Designing a minibinder against a Clostridium rubrerythrin domain

The binder covers a surface of the rubrerythrin diiron-binding domain-containing protein from Clostridium that is made of helices and an adjoining loop. Hydrophobic side chains lie there among histidines and charged residues. All structures and outcomes here are model predictions, unverified by experiment.

Target sequence: MKCLICGMNININNFNVNNQGLLETNESDHIKYCPFCGVSATYLKPEDETNFKEEIYKVPTESLDENTLIILEHAMKLEIFNSDFYKAAAKLAHSLAVKETFVALSKIEYVHAIVHQKLGGFKQIPTLVDIDYSKHKSDKSLMELAENREIHAARFYEKQGNKINNTIIKEVFHALWSVEREHIQIARNY

Starting binder, 87 residues: QDRREAFRAIQELFRAIRDLRRNGQFTRSLIRSPLERFRDRIRHHPGLQNAFERFMAAFDNDDLDDDELDDLLFDFRLDFLFYLSRQ

The binder's fourth helix makes most of the starting contacts. Its Asp67 and Asp71 form salt bridges with target Arg155, and its Asp75 hydrogen-bonds to target His74 and His152. Further along, binder Phe74, Leu78 and Phe82 form a hydrophobic stripe, while the first helix reaches the target loop at Val129 and Lys135. Each trial makes replacements in the parent sequence, the best binder so far, and is compared with it.

Once the F82P variant is considered, binding is expected to decrease relative to the parent sequence, which is kept. Binder Phe82, in the fourth helix, rests against target Lys77, Ile80, Pro126 and Leu128, whereas proline reaches only Lys77. The smaller contact area and proline's tendency to distort helices may both contribute.

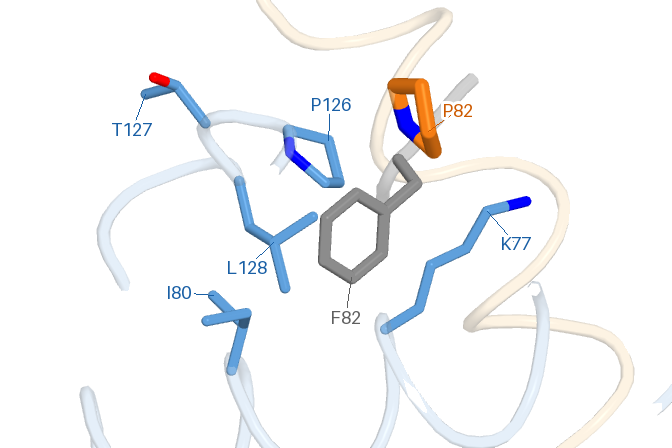
F82P beside target Lys77, Ile80, Pro126 and Leu128, with the old side chain gray, the new one orange and target residues blue. Throughout, dashed lines are the polar contacts of just the one model drawn; the text follows the consensus of the predictions, so the two can differ.

With D67L+D75E+F82W, the binder appears in the model to bind much less tightly, and the variant is dropped. It has no reliable placement, so its contacts are unknown. Leucine cannot keep the salt bridge to target Arg155, glutamate lengthens the side chain that meets the target histidines, and tryptophan adds bulk at binder position 82. Any of these could be responsible.

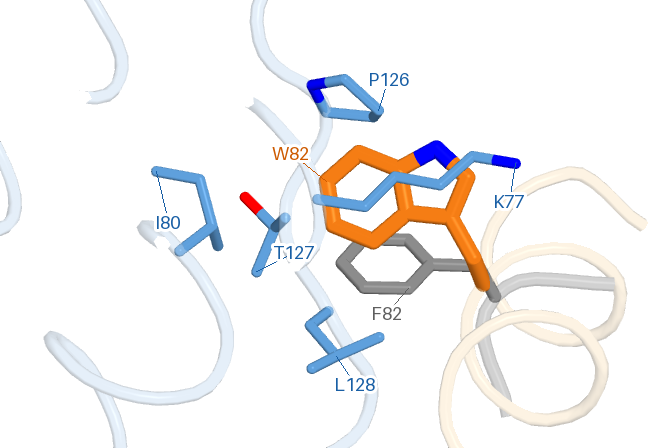
F82W with target Lys77, Ile80, Pro126 and Leu128.

The predicted consequence of D70Q+D79T+F82Y is greatly weakened binding, so the parent sequence stays. Binder Asp70 and Asp79 only graze target Arg155 and His74, respectively. The variant removes their negative charges from a fairly basic surface and adds a hydroxyl to the ring at binder position 82. The model cannot place it confidently, and the effects cannot be separated.

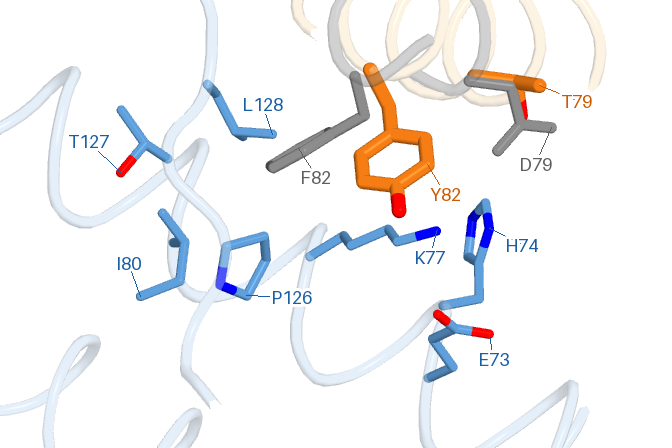
F82Y and D79T with target His74, Lys77, Ile80 and Leu128.

For R15I+F74L+S85N, binding is expected to fall sharply, and none of the replacements is kept. Binder Arg15, in the first helix, has no consistent partner. Binder Phe74 lies against target Phe81, Arg149 and His152, and binder Ser85 hydrogen-bonds to the backbone of target Val129. A larger asparagine may fit poorly so near the loop, but no dependable bound structure emerges to test that idea.

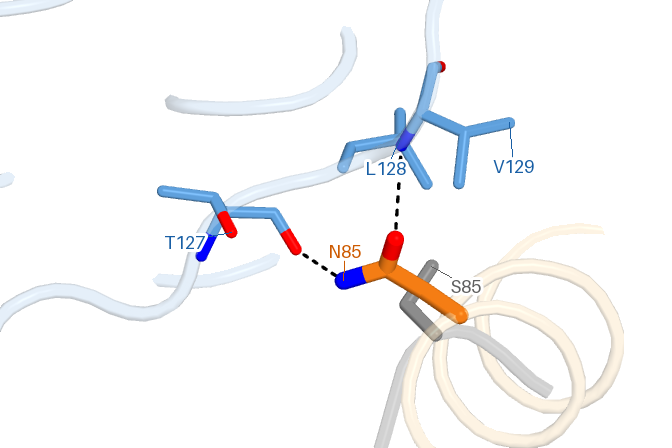
S85N beside target Thr127, Leu128 and Val129.

With R18W+L78I, the binder is predicted to bind more tightly, and this becomes the parent sequence. Binder Arg18 sits close to the like-charged target Lys135, while tryptophan instead lies across target His136, Glu144, Leu145 and Asn148. Isoleucine keeps the leucine's contacts with target His74, Lys77, Leu78 and Phe81. Salt bridges also appear from binder Arg22 to target Glu144 and from binder Asp70 to target Arg155. Less repulsion and added packing are plausible reasons, though neither replacement is tested alone.

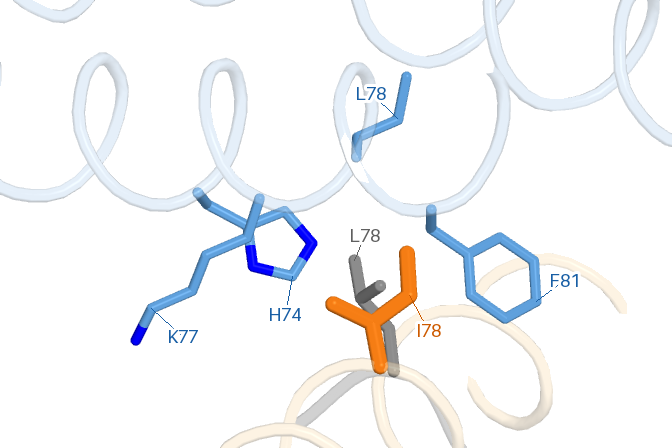
L78I among target His74, Lys77, Leu78 and Phe81.

The computed consequence of F82N is much weaker binding, and Phe82 is retained. The model finds no convincing arrangement for the complex. A small, neutral amide probably gives up the ring's packing between target Lys77 and the loop without offering enough in return.

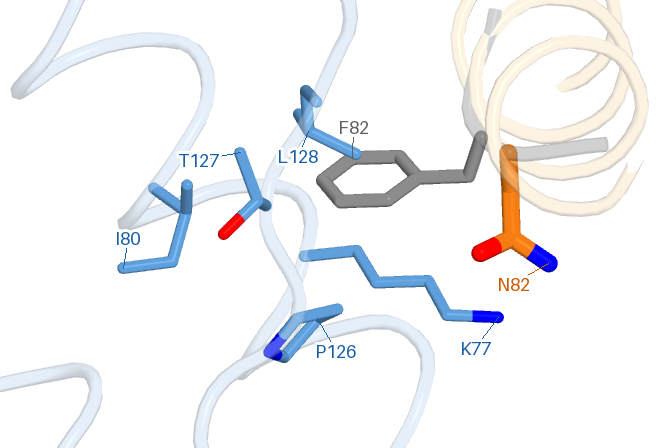
F82N with target Lys77, Ile80, Pro126 and Leu128.

Once F74K is made, binding is expected to increase greatly, and the lysine is carried forward. Binder Phe74 contacts target Leu78, Phe81, Arg149 and His152. Lysine keeps only His152 from this group but hydrogen-bonds to target Asn148, and binder Asp79 gains a hydrogen bond to target His74. A long, flexible chain with a polar tip seems to suit this spot, despite the positive charge of target Arg155 nearby.

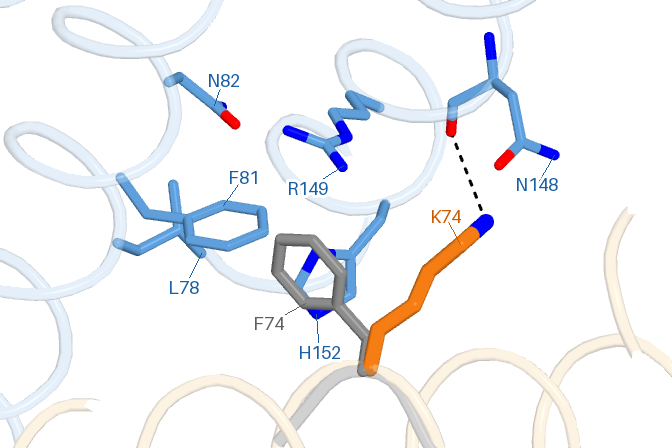
F74K with target Leu78, Phe81, Asn148, Arg149 and His152.

With D19W, the binder appears in the model to bind about as tightly, and the parent sequence stands. Binder Asp19, in the first helix, just brushes target Lys135, and tryptophan finds no lasting partner. Little seems to be lost or gained at this edge of the interface.

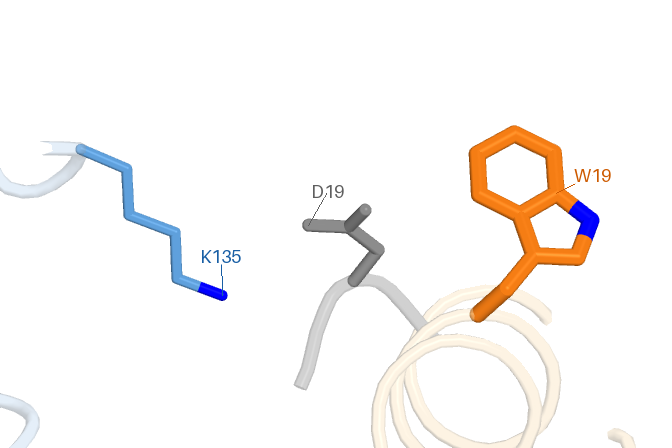
D19W near target Lys135.

The predicted consequence of R15K+K74Q+F82M is a large loss of binding, and the variant is discarded. Lysine keeps the positive charge of binder Arg15, which now lies against target Lys135. Glutamine shortens and neutralizes the side chain that bonds to target Asn148, and methionine trades the ring at binder position 82 for a flexible chain. With no trustworthy placement, the cause remains open.

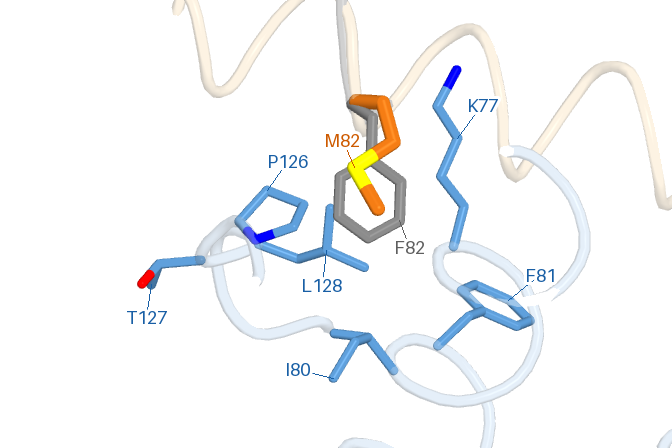
F82M with target Lys77, Ile80, Phe81 and Leu128.

For K74Q+D79Q+S85M, binding is expected to decrease steeply, leaving the parent sequence in place. The binder docks differently, with its Gln79 against target Met8, its Met85 against target Ser106 and Lys107, and its Gln74 making only glancing contact. The original residues hydrogen-bond to target Asn148, His74 and the Val129 backbone, and losing these links together may release the binder from its site.

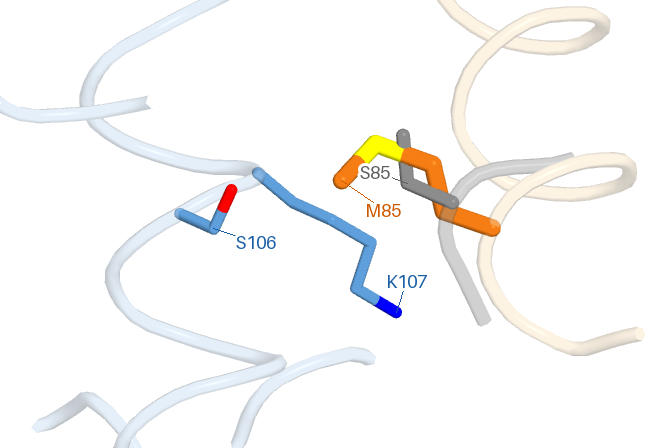
S85M with target Ser106 and Lys107, the old binder laid onto the new pose.

With W18M+R21K+L30N, the binder is predicted to bind about as tightly, and the replacements are not adopted. Methionine loses the tryptophan's contacts around target Leu145, lysine loses a faint contact with target Asn148, and binder position 30, in the second helix, has no regular partner either way. The salt bridge from binder Asp70 to target Arg155 also goes. These losses do not explain the level outcome, which suggests that binder Trp18 is dispensable.

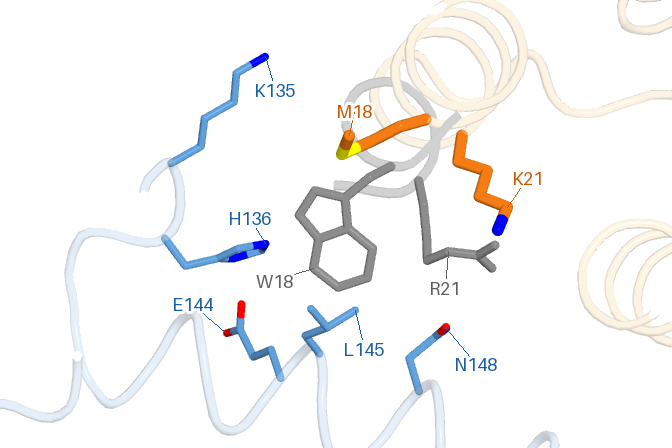
W18M and R21K with target His136, Glu144, Leu145 and Asn148.

The computed consequence of R3L+F7H+L69M is strengthened binding, making this the parent sequence. Binder positions 3 and 69 have no sustained target contact before or after. In the first helix, histidine keeps the phenylalanine's contact with target Val129 and adds a hydrogen bond to the backbone of target Asp130. Binder Gln11 also bonds to the backbone of target Asp132, and binder Leu81 meets target Ile131. A closer grip on the loop may explain the gain, although F7H is not isolated.

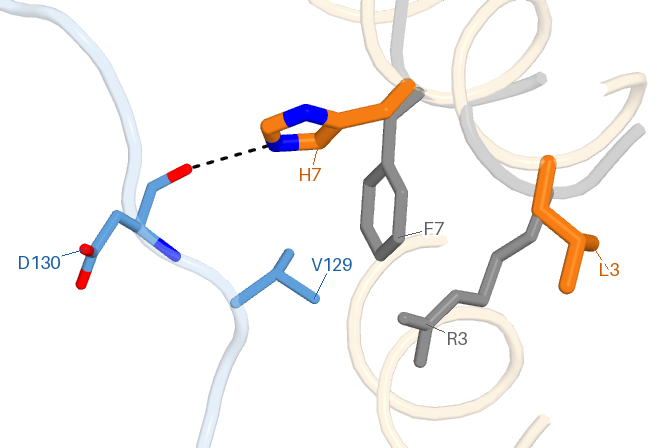
F7H and R3L, shown with target Val129 and Asp130.

Once Q11K+F82S+R86Q is introduced, binding is expected to decrease greatly, and the parent sequence is unchanged. The binder shifts, and none of the new side chains holds a contact. The backbone hydrogen bonds from binder Gln11 and His7 are lost, along with the packing of binder Phe82. Moving from arginine to glutamine at binder position 86 removes a like charge near target Lys77, but apparently cannot compensate.

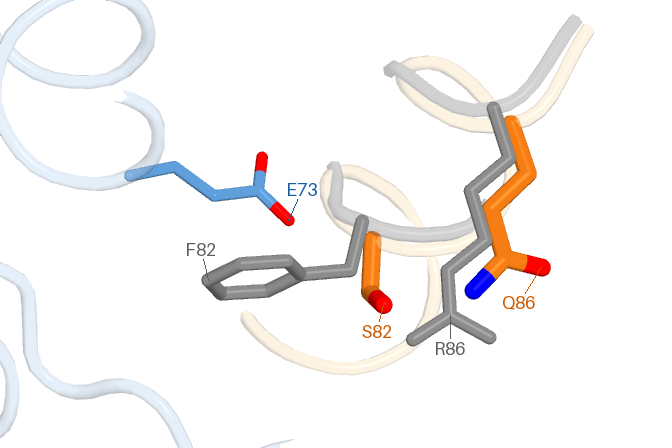
F82S and R86Q with target Glu73, the old binder laid onto the new pose.

With R15D+R21I+F82D, the binder appears in the model to bind more tightly, and all three are carried forward. Binder Asp15 turns a like-charge pairing with target Lys135 into a salt bridge, while binder Ile21 has less contact with target Asn148 than the arginine. Binder Asp82 gives up target Ile80 and Pro126, stays against Leu128 and forms a salt bridge with Lys77. Binder Ser85 moves its hydrogen bond to the backbone of target Thr127. Charge pairing may offset the lost ring in a way that neutral asparagine cannot, but the parent sequence differs here and the credit belongs to the set.

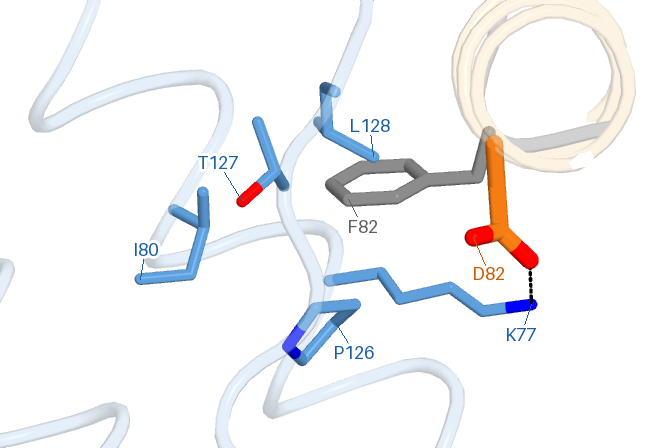
F82D with target Lys77, Ile80, Pro126 and Leu128.

The predicted consequence of L81K is greatly weakened binding, so the leucine stays. Binder Leu81, in the fourth helix, nestles against target Phe81 and Ile131, and the lysine variant cannot be placed with confidence. A charge between these hydrophobic side chains is probably costly to bury.

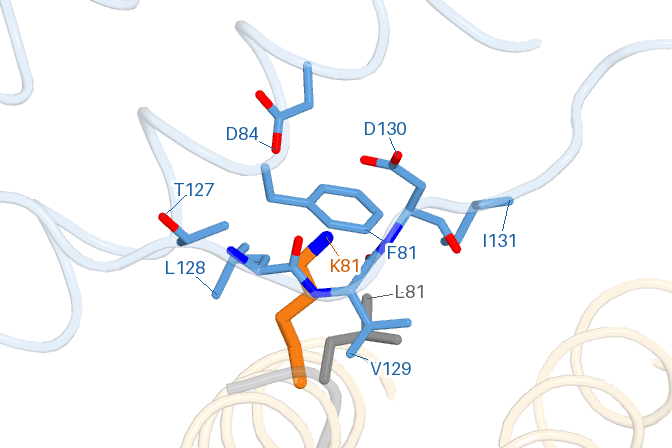
L81K with target Phe81, Leu128 and Ile131, the variant laid onto the earlier design's pose.

The best design overall carries R3L+F7H+R15D+R18W+R21I+L69M+F74K+L78I+F82D. It has a confidently modelled interface and is predicted to bind far better than the starting binder.

Final binder: QDLREAHRAIQELFDAIWDLIRNGQFTRSLIRSPLERFRDRIRHHPGLQNAFERFMAAFDNDDLDDDEMDDLLKDFRIDFLDYLSRQ

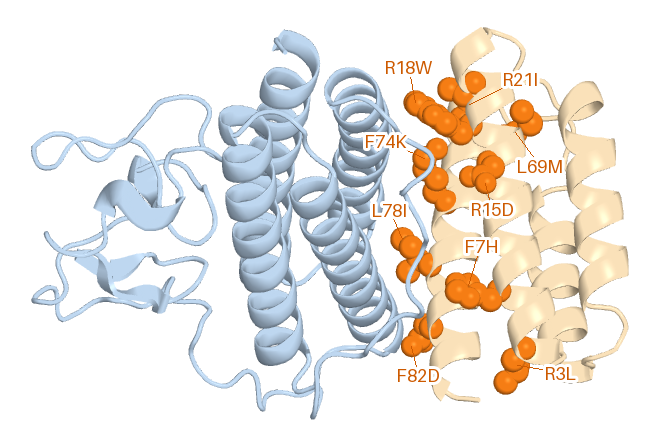
The final complex, with the target pale blue, the binder pale orange and side chains that differ from the start as orange spheres.

For this target, the predictions favor a compact hydrophobic center on the binder's fourth helix, with Ile78 and Leu81 against target Phe81 and its neighbors. Around it they favor acidic binder residues: positions 67, 70 and 71 for target Arg155, 75 for His74 and His152, 79 and 82 for Lys77, and 15 for Lys135. Lysine at binder position 74, reaching target Asn148, is the best-supported single replacement. Along the target loop, the favored designs use binder His7, Gln11 and Ser85 to hydrogen-bond to the backbone, while binder positions 18 and 19 seem tolerant.

The predictions argue against lysine at binder position 81 and against proline or asparagine at 82, where phenylalanine and aspartate both appear workable. Glutamine at binder position 74 and larger residues at 85 also look unpromising, though these are seen only alongside other replacements.